The target is a bacterial antitoxin of the HicB family.

Target sequence: MANTMQYKGFIGSVNYDDDDAIFYGKLEFIEDSILYEGSSVQELKTMFREAVDEYIQTCKELGKEPQKPFKGVFNVRVKPEIHQKAALISLQKGISLNQVVAEALTQYVKAS

Starting minibinder sequence: SEEEEAEREMFEKAAAVLKRRLEKYFAGLREFKAQGQSAELAKKRLRRFLRNQRAFYASRVAEKFREELRDELKEFVGELAALLDQ

A model of the two together, with the target as the first chain:
Amino acid sequence: MANTMQYKGFIGSVNYDDDDAIFYGKLEFIEDSILYEGSSVQELKTMFREAVDEYIQTCKELGKEPQKPFKGVFNVRVKPEIHQKAALISLQKGISLNQVVAEALTQYVKAS
Amino acid sequence: SEEEEAEREMFEKAAAVLKRRLEKYFAGLREFKAQGQSAELAKKRLRRFLRNQRAFYASRVAEKFREELRDELKEFVGELAALLDQ
């Protein structure tokens, strides 16, 4: 499992740099580059939460909307055969192709 | 022009915000040093913190101010680092 932390809807990674004997990480799944570090697990957790709070506040002060990591919209590429089969299911069920994909992803996530 | 004035204002605002973040991080490093961490480790962490902020603050200002922002923050970090030798 990936080592991550969560706070106010943001996901933060956890890594260790042996050369500097320091834990570090970044906010994942956003384009802005927001990094944090700490010399212990507890300090890393504290610095992660502060990085999120400061990111949100900095965005407000600079007139920028904080990026949200999960908007529910993304692009996928599938094999043509899968695309065709999903489209046929869409017709048979009377739902959109997007709805077919969304249902399939929901079931996959539930089974994981 | 009005656009150039707005760009300089954004640069000044970004610099001020990032200096405040650096000061907060620095205060933590001073407390850490007082508890026995070496001045050299504290300086390394401070410089690493600035490097970690580069992409974010570069993205906030017009390209013509990015070098000036980088230089101003590097100078500021140098001043804070010198205080860690005391």

All structures and changes in binding described here are computational predictions, not laboratory measurements.

The first variant, K24H, replaces a lysine in helix 1 of the binder that forms a salt bridge with target E54. Predicted binding is reduced relative to the starting design, which remains the running best. The variant cannot be placed on the target with confidence. Histidine is shorter than lysine and mostly neutral, so it probably cannot maintain the charge pair.

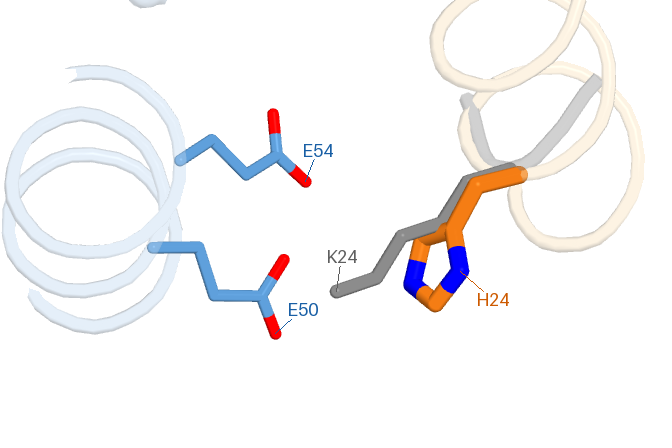
K24H overlaid on the starting design's pose, with the old side chain in gray, the new one in orange and target E50 and E54 in blue. Each close-up shows one of several predicted models, with close polar atoms joined by dashes; the description keeps to bonds found in a majority of the models.

In helix 2, F56Y adds a hydroxyl to a binder ring that rests against target D32, I34, Y55 and T58. The modelled interaction gets weaker, and no reliable binding arrangement emerges. A plausible reason is that this partly nonpolar site offers the hydroxyl neither room nor a suitable hydrogen-bond partner.

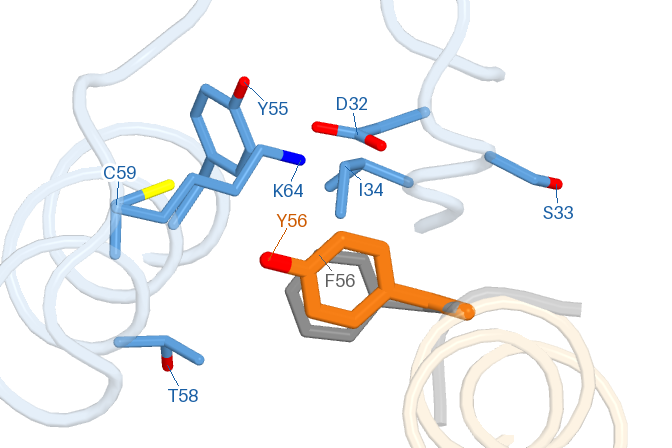
F56Y with target D32, S33, I34, Y55, T58, C59 and K64.

One turn earlier in that helix, binder N52 lies against L35 in a strand of the target. The N52M variant is a poorer predicted binder, and its position on the target is uncertain. Although methionine is a natural partner for leucine, the site may need the shorter length or the polarity of asparagine.

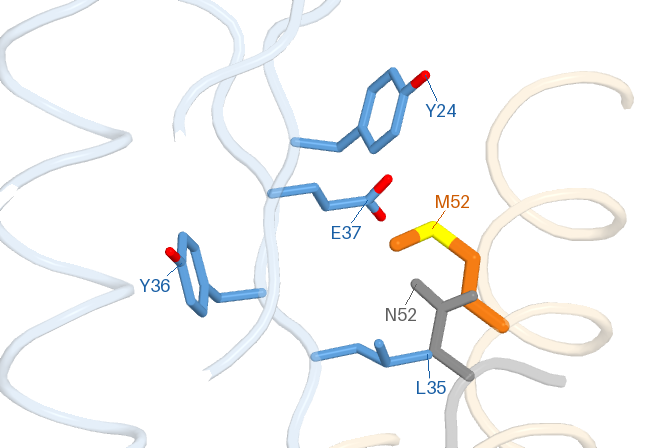
N52M with target Y24, L35, Y36 and E37.

K24Y puts a large aromatic residue in place of the binder lysine that pairs with target E54. The substitution is expected to hurt binding, and it leaves the complex poorly defined. Tyrosine and histidine both give up a flexible, positively charged side chain, which suggests that the salt bridge is what matters here.

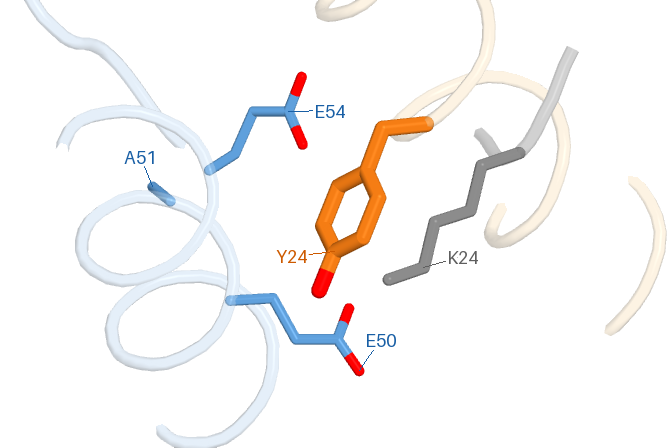
K24Y with target E50, A51 and E54.

Nearer the start of helix 1, K13Y changes a binder lysine that leans on target L62. Predicted binding is reduced, so the starting design is still the running best. There is no dependable pose from which to read new contacts, but a rigid ring may fit this end of the target helix less easily than a flexible lysine.

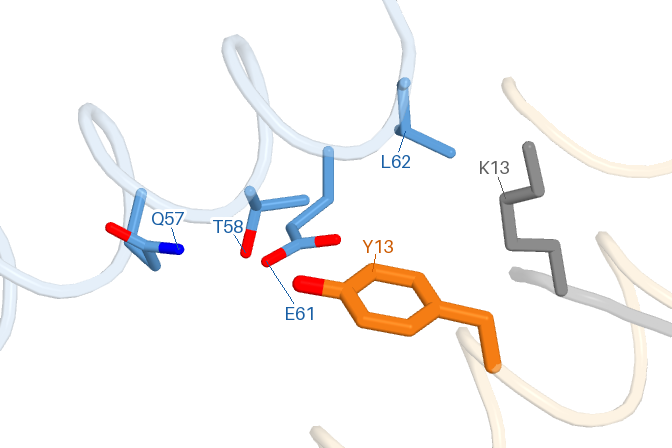
K13Y with target Q57, T58, E61 and L62.

Binder R21, also in helix 1, lies against target E54 and forms a salt bridge with it. With R21H, the modelled interaction gets stronger, and this variant becomes the running best. Histidine keeps the packing without the salt bridge. Elsewhere, binder R45 gains packing and a salt bridge with target E37, binder Y57 meets target L62, and binder R48 loses its salt bridge to target D17. A compact residue at position 21 may let the helices settle differently, so the benefit could arise partly in helix 2.

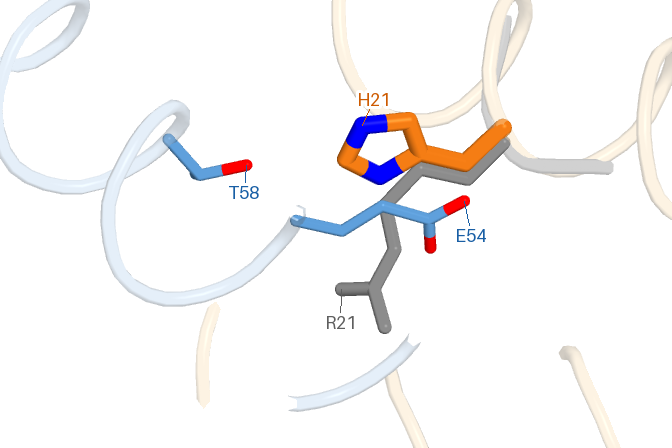
R21H with target E54 and T58.

On this background, F56Q exchanges the binder ring that contacts target D32, I34, Y55 and T58 for a polar amide. Predicted binding is greatly reduced, and the binder no longer docks convincingly. Taken with F56Y, this suggests that the site favors a wholly nonpolar ring.

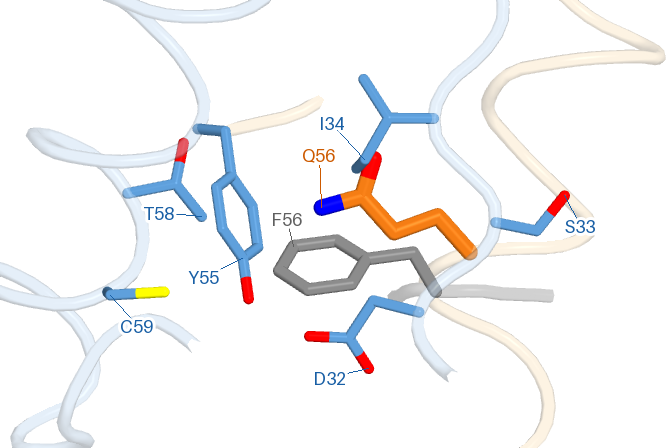
F56Q with target D32, S33, I34, Y55, T58 and C59.

Q53N removes one methylene from a glutamine in binder helix 2 that only grazes target L35. The variant is a far better predicted binder, and the running best now carries R21H+Q53N. The asparagine makes no persistent contact with the target, and binder Y25 loses its hydrogen bond to target E37, so the contacts do not explain the gain. The shorter side chain may simply be easier to accommodate beside the target strand.

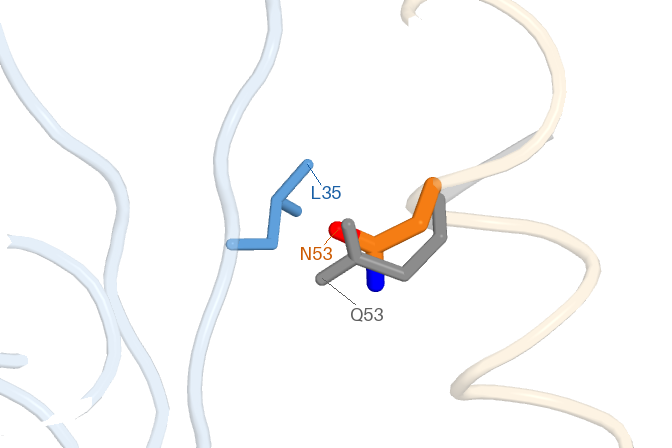
Q53N with target L35.

A14V enlarges an alanine in binder helix 1 that makes marginal contact with target L62. Predicted binding is essentially unchanged, and the substitution is not carried forward. Valine does pack against the leucine, but the added nonpolar contact appears to contribute little.

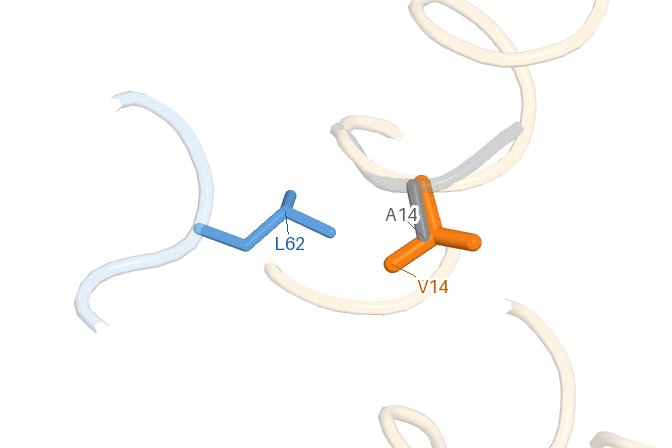
A14V with target L62.

A turn away, binder M10 also just brushes target L62 in the running best. With M10Y, the modelled interaction gets much weaker, and the placement of the binder becomes unreliable. Losing so light a contact hardly accounts for this. Perhaps the bulky ring is difficult to fit where methionine can bend aside.

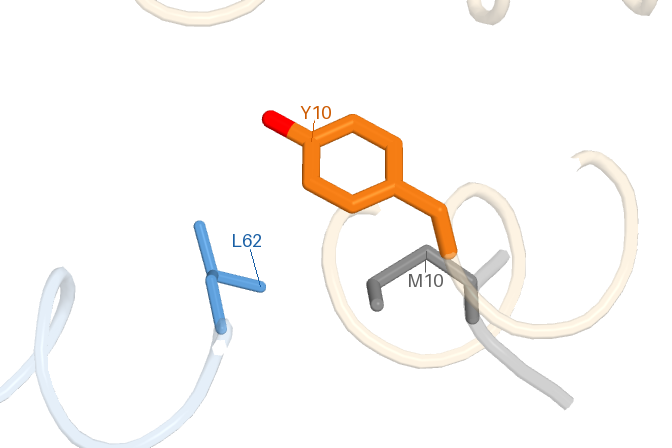
M10Y with target L62.

R48N replaces an arginine in binder helix 2 that forms salt bridges with target D20 and E37. This substitution is expected to hurt binding severely, and it yields no well-defined complex. Asparagine has neither the charge nor the reach of arginine, and it presumably cannot span the two carboxylates.

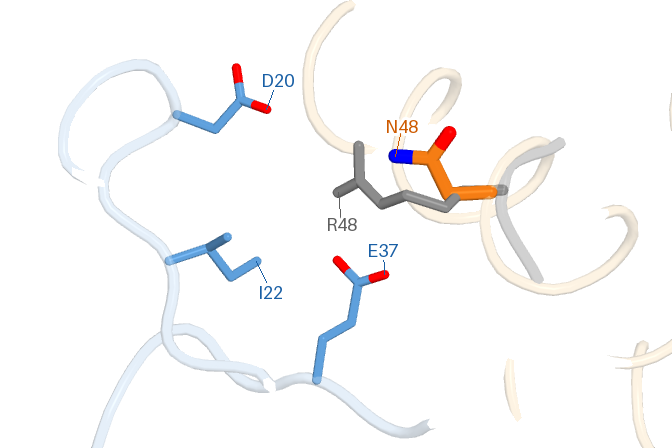
R48N with target D20, I22 and E37.

In the running best, binder H21 sits against target E54 and also hydrogen-bonds to target T58. H21K gives a much poorer predicted binder. Lysine retains the packing but lacks the hydrogen bond and, despite its charge, forms no salt bridge. Binder Y25 regains its hydrogen bond to target E37, while binder F56 loses contact with target C59. Since histidine outperforms both lysine and arginine, the position seems to prefer a compact ring to a long cationic chain.

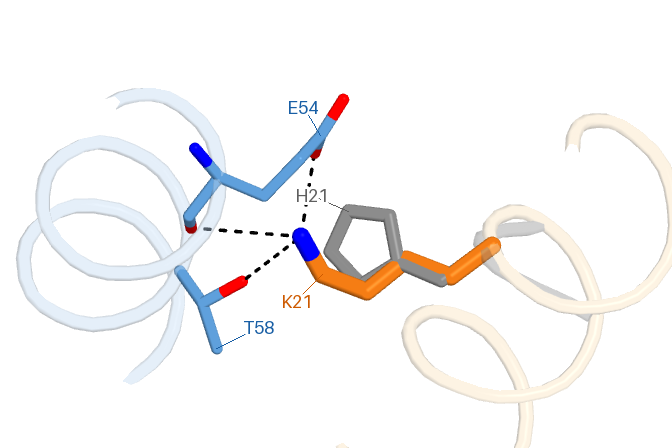
H21K with target E54 and T58.

R45E reverses the charge of an arginine in binder helix 2 that lies across target I22 and E37 and forms salt bridges with target E37 and E43. Predicted binding is sharply reduced, with no trustworthy pose. Glutamate would be expected to repel the same acidic residues that arginine attracts.

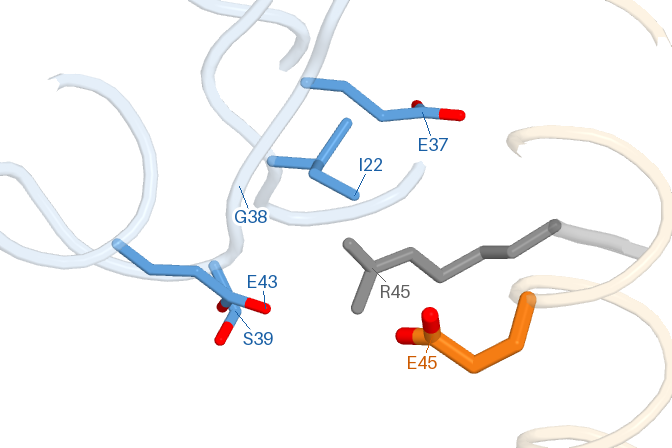
R45E with target I22, E37, G38, S39 and E43.

R48M substitutes a long, uncharged side chain for the binder arginine that bridges target D20 and E37. The modelled interaction gets far weaker, and the binding geometry is left unresolved. Neither polar asparagine nor nonpolar methionine can stand in at this position, which points to the loss of the charged group as the likely cause.

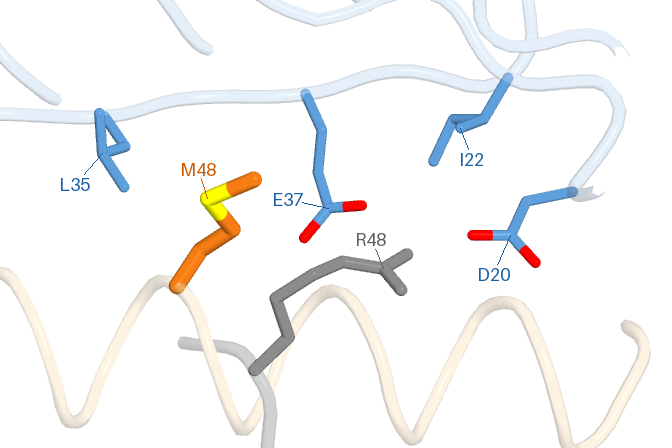
R48M with target D20, I22, L35 and E37.

R45A trims to a methyl group the binder arginine that engages target I22, E37 and E43. The result is a far poorer predicted binder that cannot be positioned with confidence, and R21H+Q53N stays the running best. Because alanine introduces no negative charge, repulsion is unlikely to be the whole explanation for R45E. The arginine's own salt bridges and packing appear to be needed.

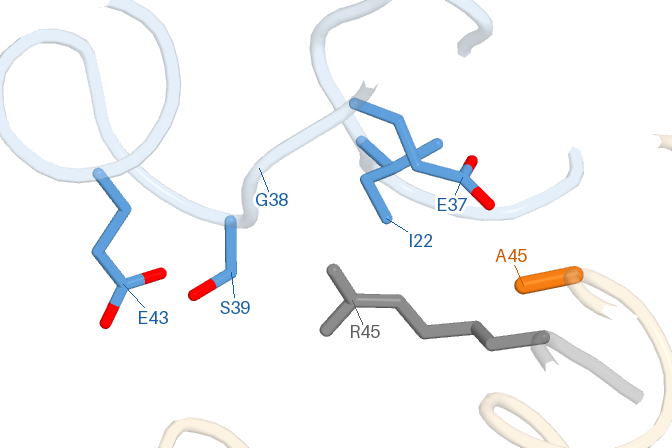
R45A with target I22, E37, G38, S39 and E43.

R70Y alters helix 3 of the binder, where the arginine has no sustained contact with the target. Predicted binding is improved, and the running best becomes R21H+Q53N+R70Y. The tyrosine makes no sustained contact either. At the interface, binder N53 gains a hydrogen bond to the backbone of target L35, binder H21 loses its hydrogen bond to target T58, and binder R60 ceases to pack against target L62 and K64. The effect is presumably indirect, perhaps through the packing of the binder's own helices, but these contacts do not establish a cause.

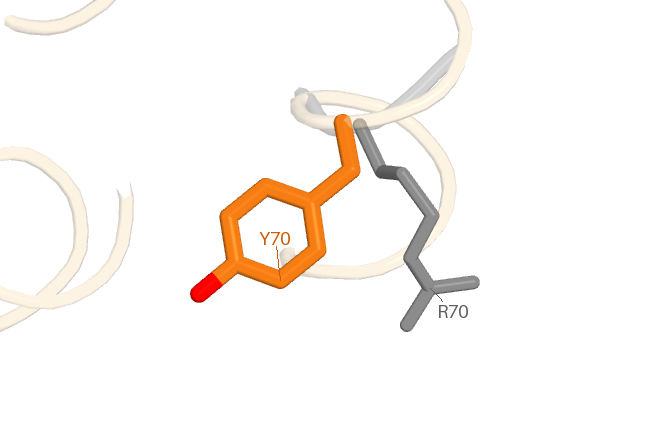
R70Y, with no target residue near enough to be drawn.

Binder R60, in a loop, now only skims target L62, G63 and K64. R60F leaves predicted binding about the same and is not retained. The phenylalanine packs against target L62 and K64, and binder M10 also closes on that leucine. Meanwhile, binder V17 loses contact with target E61, binder F56 loses contact with target K64, and binder N53 loses its hydrogen bond to the target backbone. The gains and losses may roughly cancel.

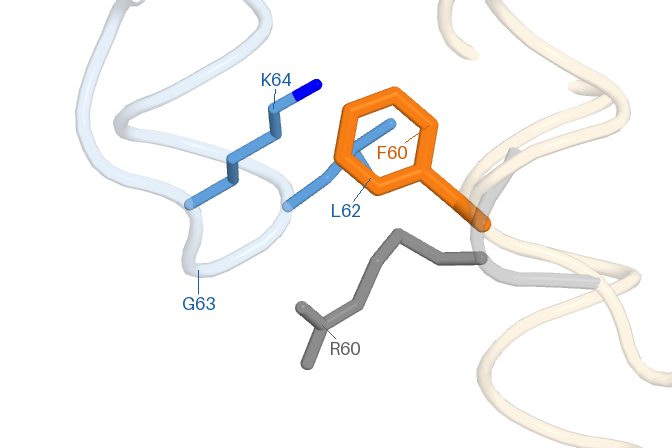
R60F with target L62, G63 and K64.

K44R exchanges one basic residue for another in binder helix 2, where the lysine both packs and pairs its charge with target D20. The strength of the modelled interaction is practically unchanged, and the running best keeps its lysine. Arginine preserves the salt bridge without the packing, suggesting that either positive group serves here.

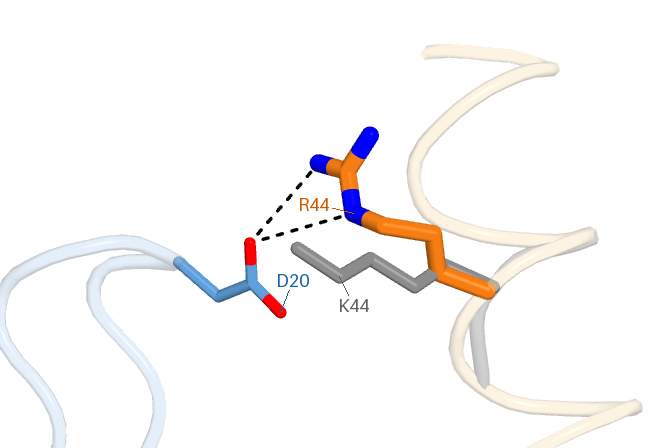
K44R with target D20.

V17M lengthens a side chain in binder helix 1 that nestles against target T58 and E61. Predicted binding is reduced, so valine stays. Methionine contacts target E61 and L62 but no longer T58, and binder F56 loses its contact with target K64. The short, branched valine probably fits the surface of the target helix more closely.

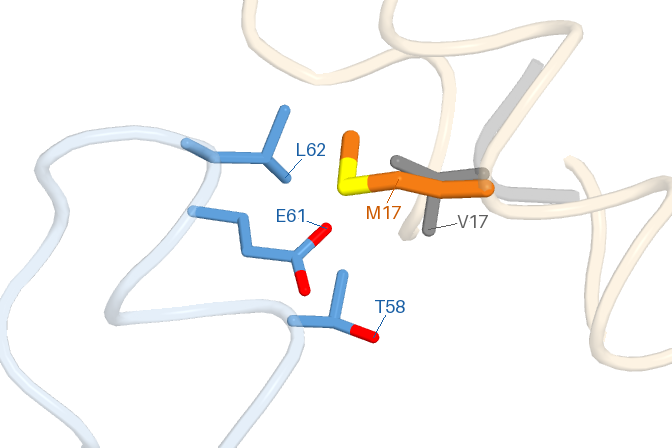
V17M with target T58, E61 and L62.

The best design overall is R21H+Q53N+R70Y, a far better predicted binder than the starting design.

Final sequence: SEEEEAEREMFEKAAAVLKRHLEKYFAGLREFKAQGQSAELAKKRLRRFLRNNRAFYASRVAEKFREELYDELKEFVGELAALLDQ

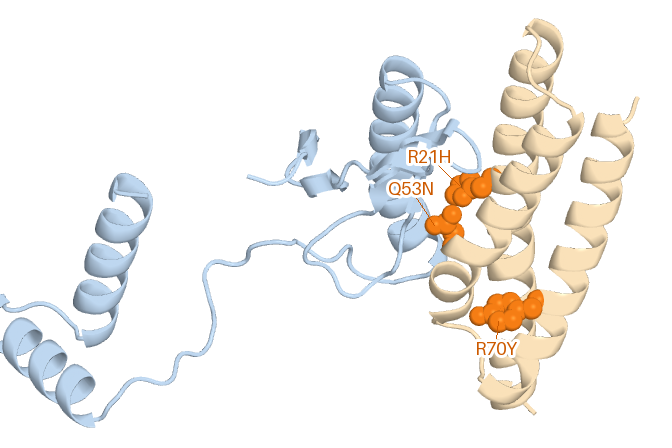
The whole final complex, with the target in pale blue, the binder in pale orange and the side chains of R21H+Q53N+R70Y as orange spheres.

Taken together, the predictions favor a binder that meets this target's acidic surface with well-placed positive charges. In helix 2, binder R45 pairs with target E37 and E43, and binder R48 with target D20 and E37. Every neutral or acidic replacement tried at these positions greatly reduces predicted binding. Binder position 44 accepts lysine or arginine opposite target D20. In helix 1, binder K24 is preferred to histidine or tyrosine opposite target E54, and binder R20 pairs with target E61, although no variant tests its contribution.

The main packing residue is binder F56, which in the final model contacts target D32, I34, Y55, T58, C59 and K64. The predictions favor phenylalanine there over the more polar tyrosine and glutamine. Around it they favor compact binder side chains: valine at 17 and histidine at 21 against the target helix, and asparagines at 52 and 53 beside target L35. Position 21 shows that a neighboring carboxylate does not always call for a basic residue. Tyrosine is also favored at binder position 70, although it lies outside the interface.

Extra packing against target L62 from binder position 14 or 60 brings no predicted benefit, and tyrosine at binder position 10 or 13 is expected to hurt. The modelled interaction is thus best served by keeping the helix 2 arginines and the central phenylalanine, and by avoiding longer side chains where the binder lies close to the target's helix and strand.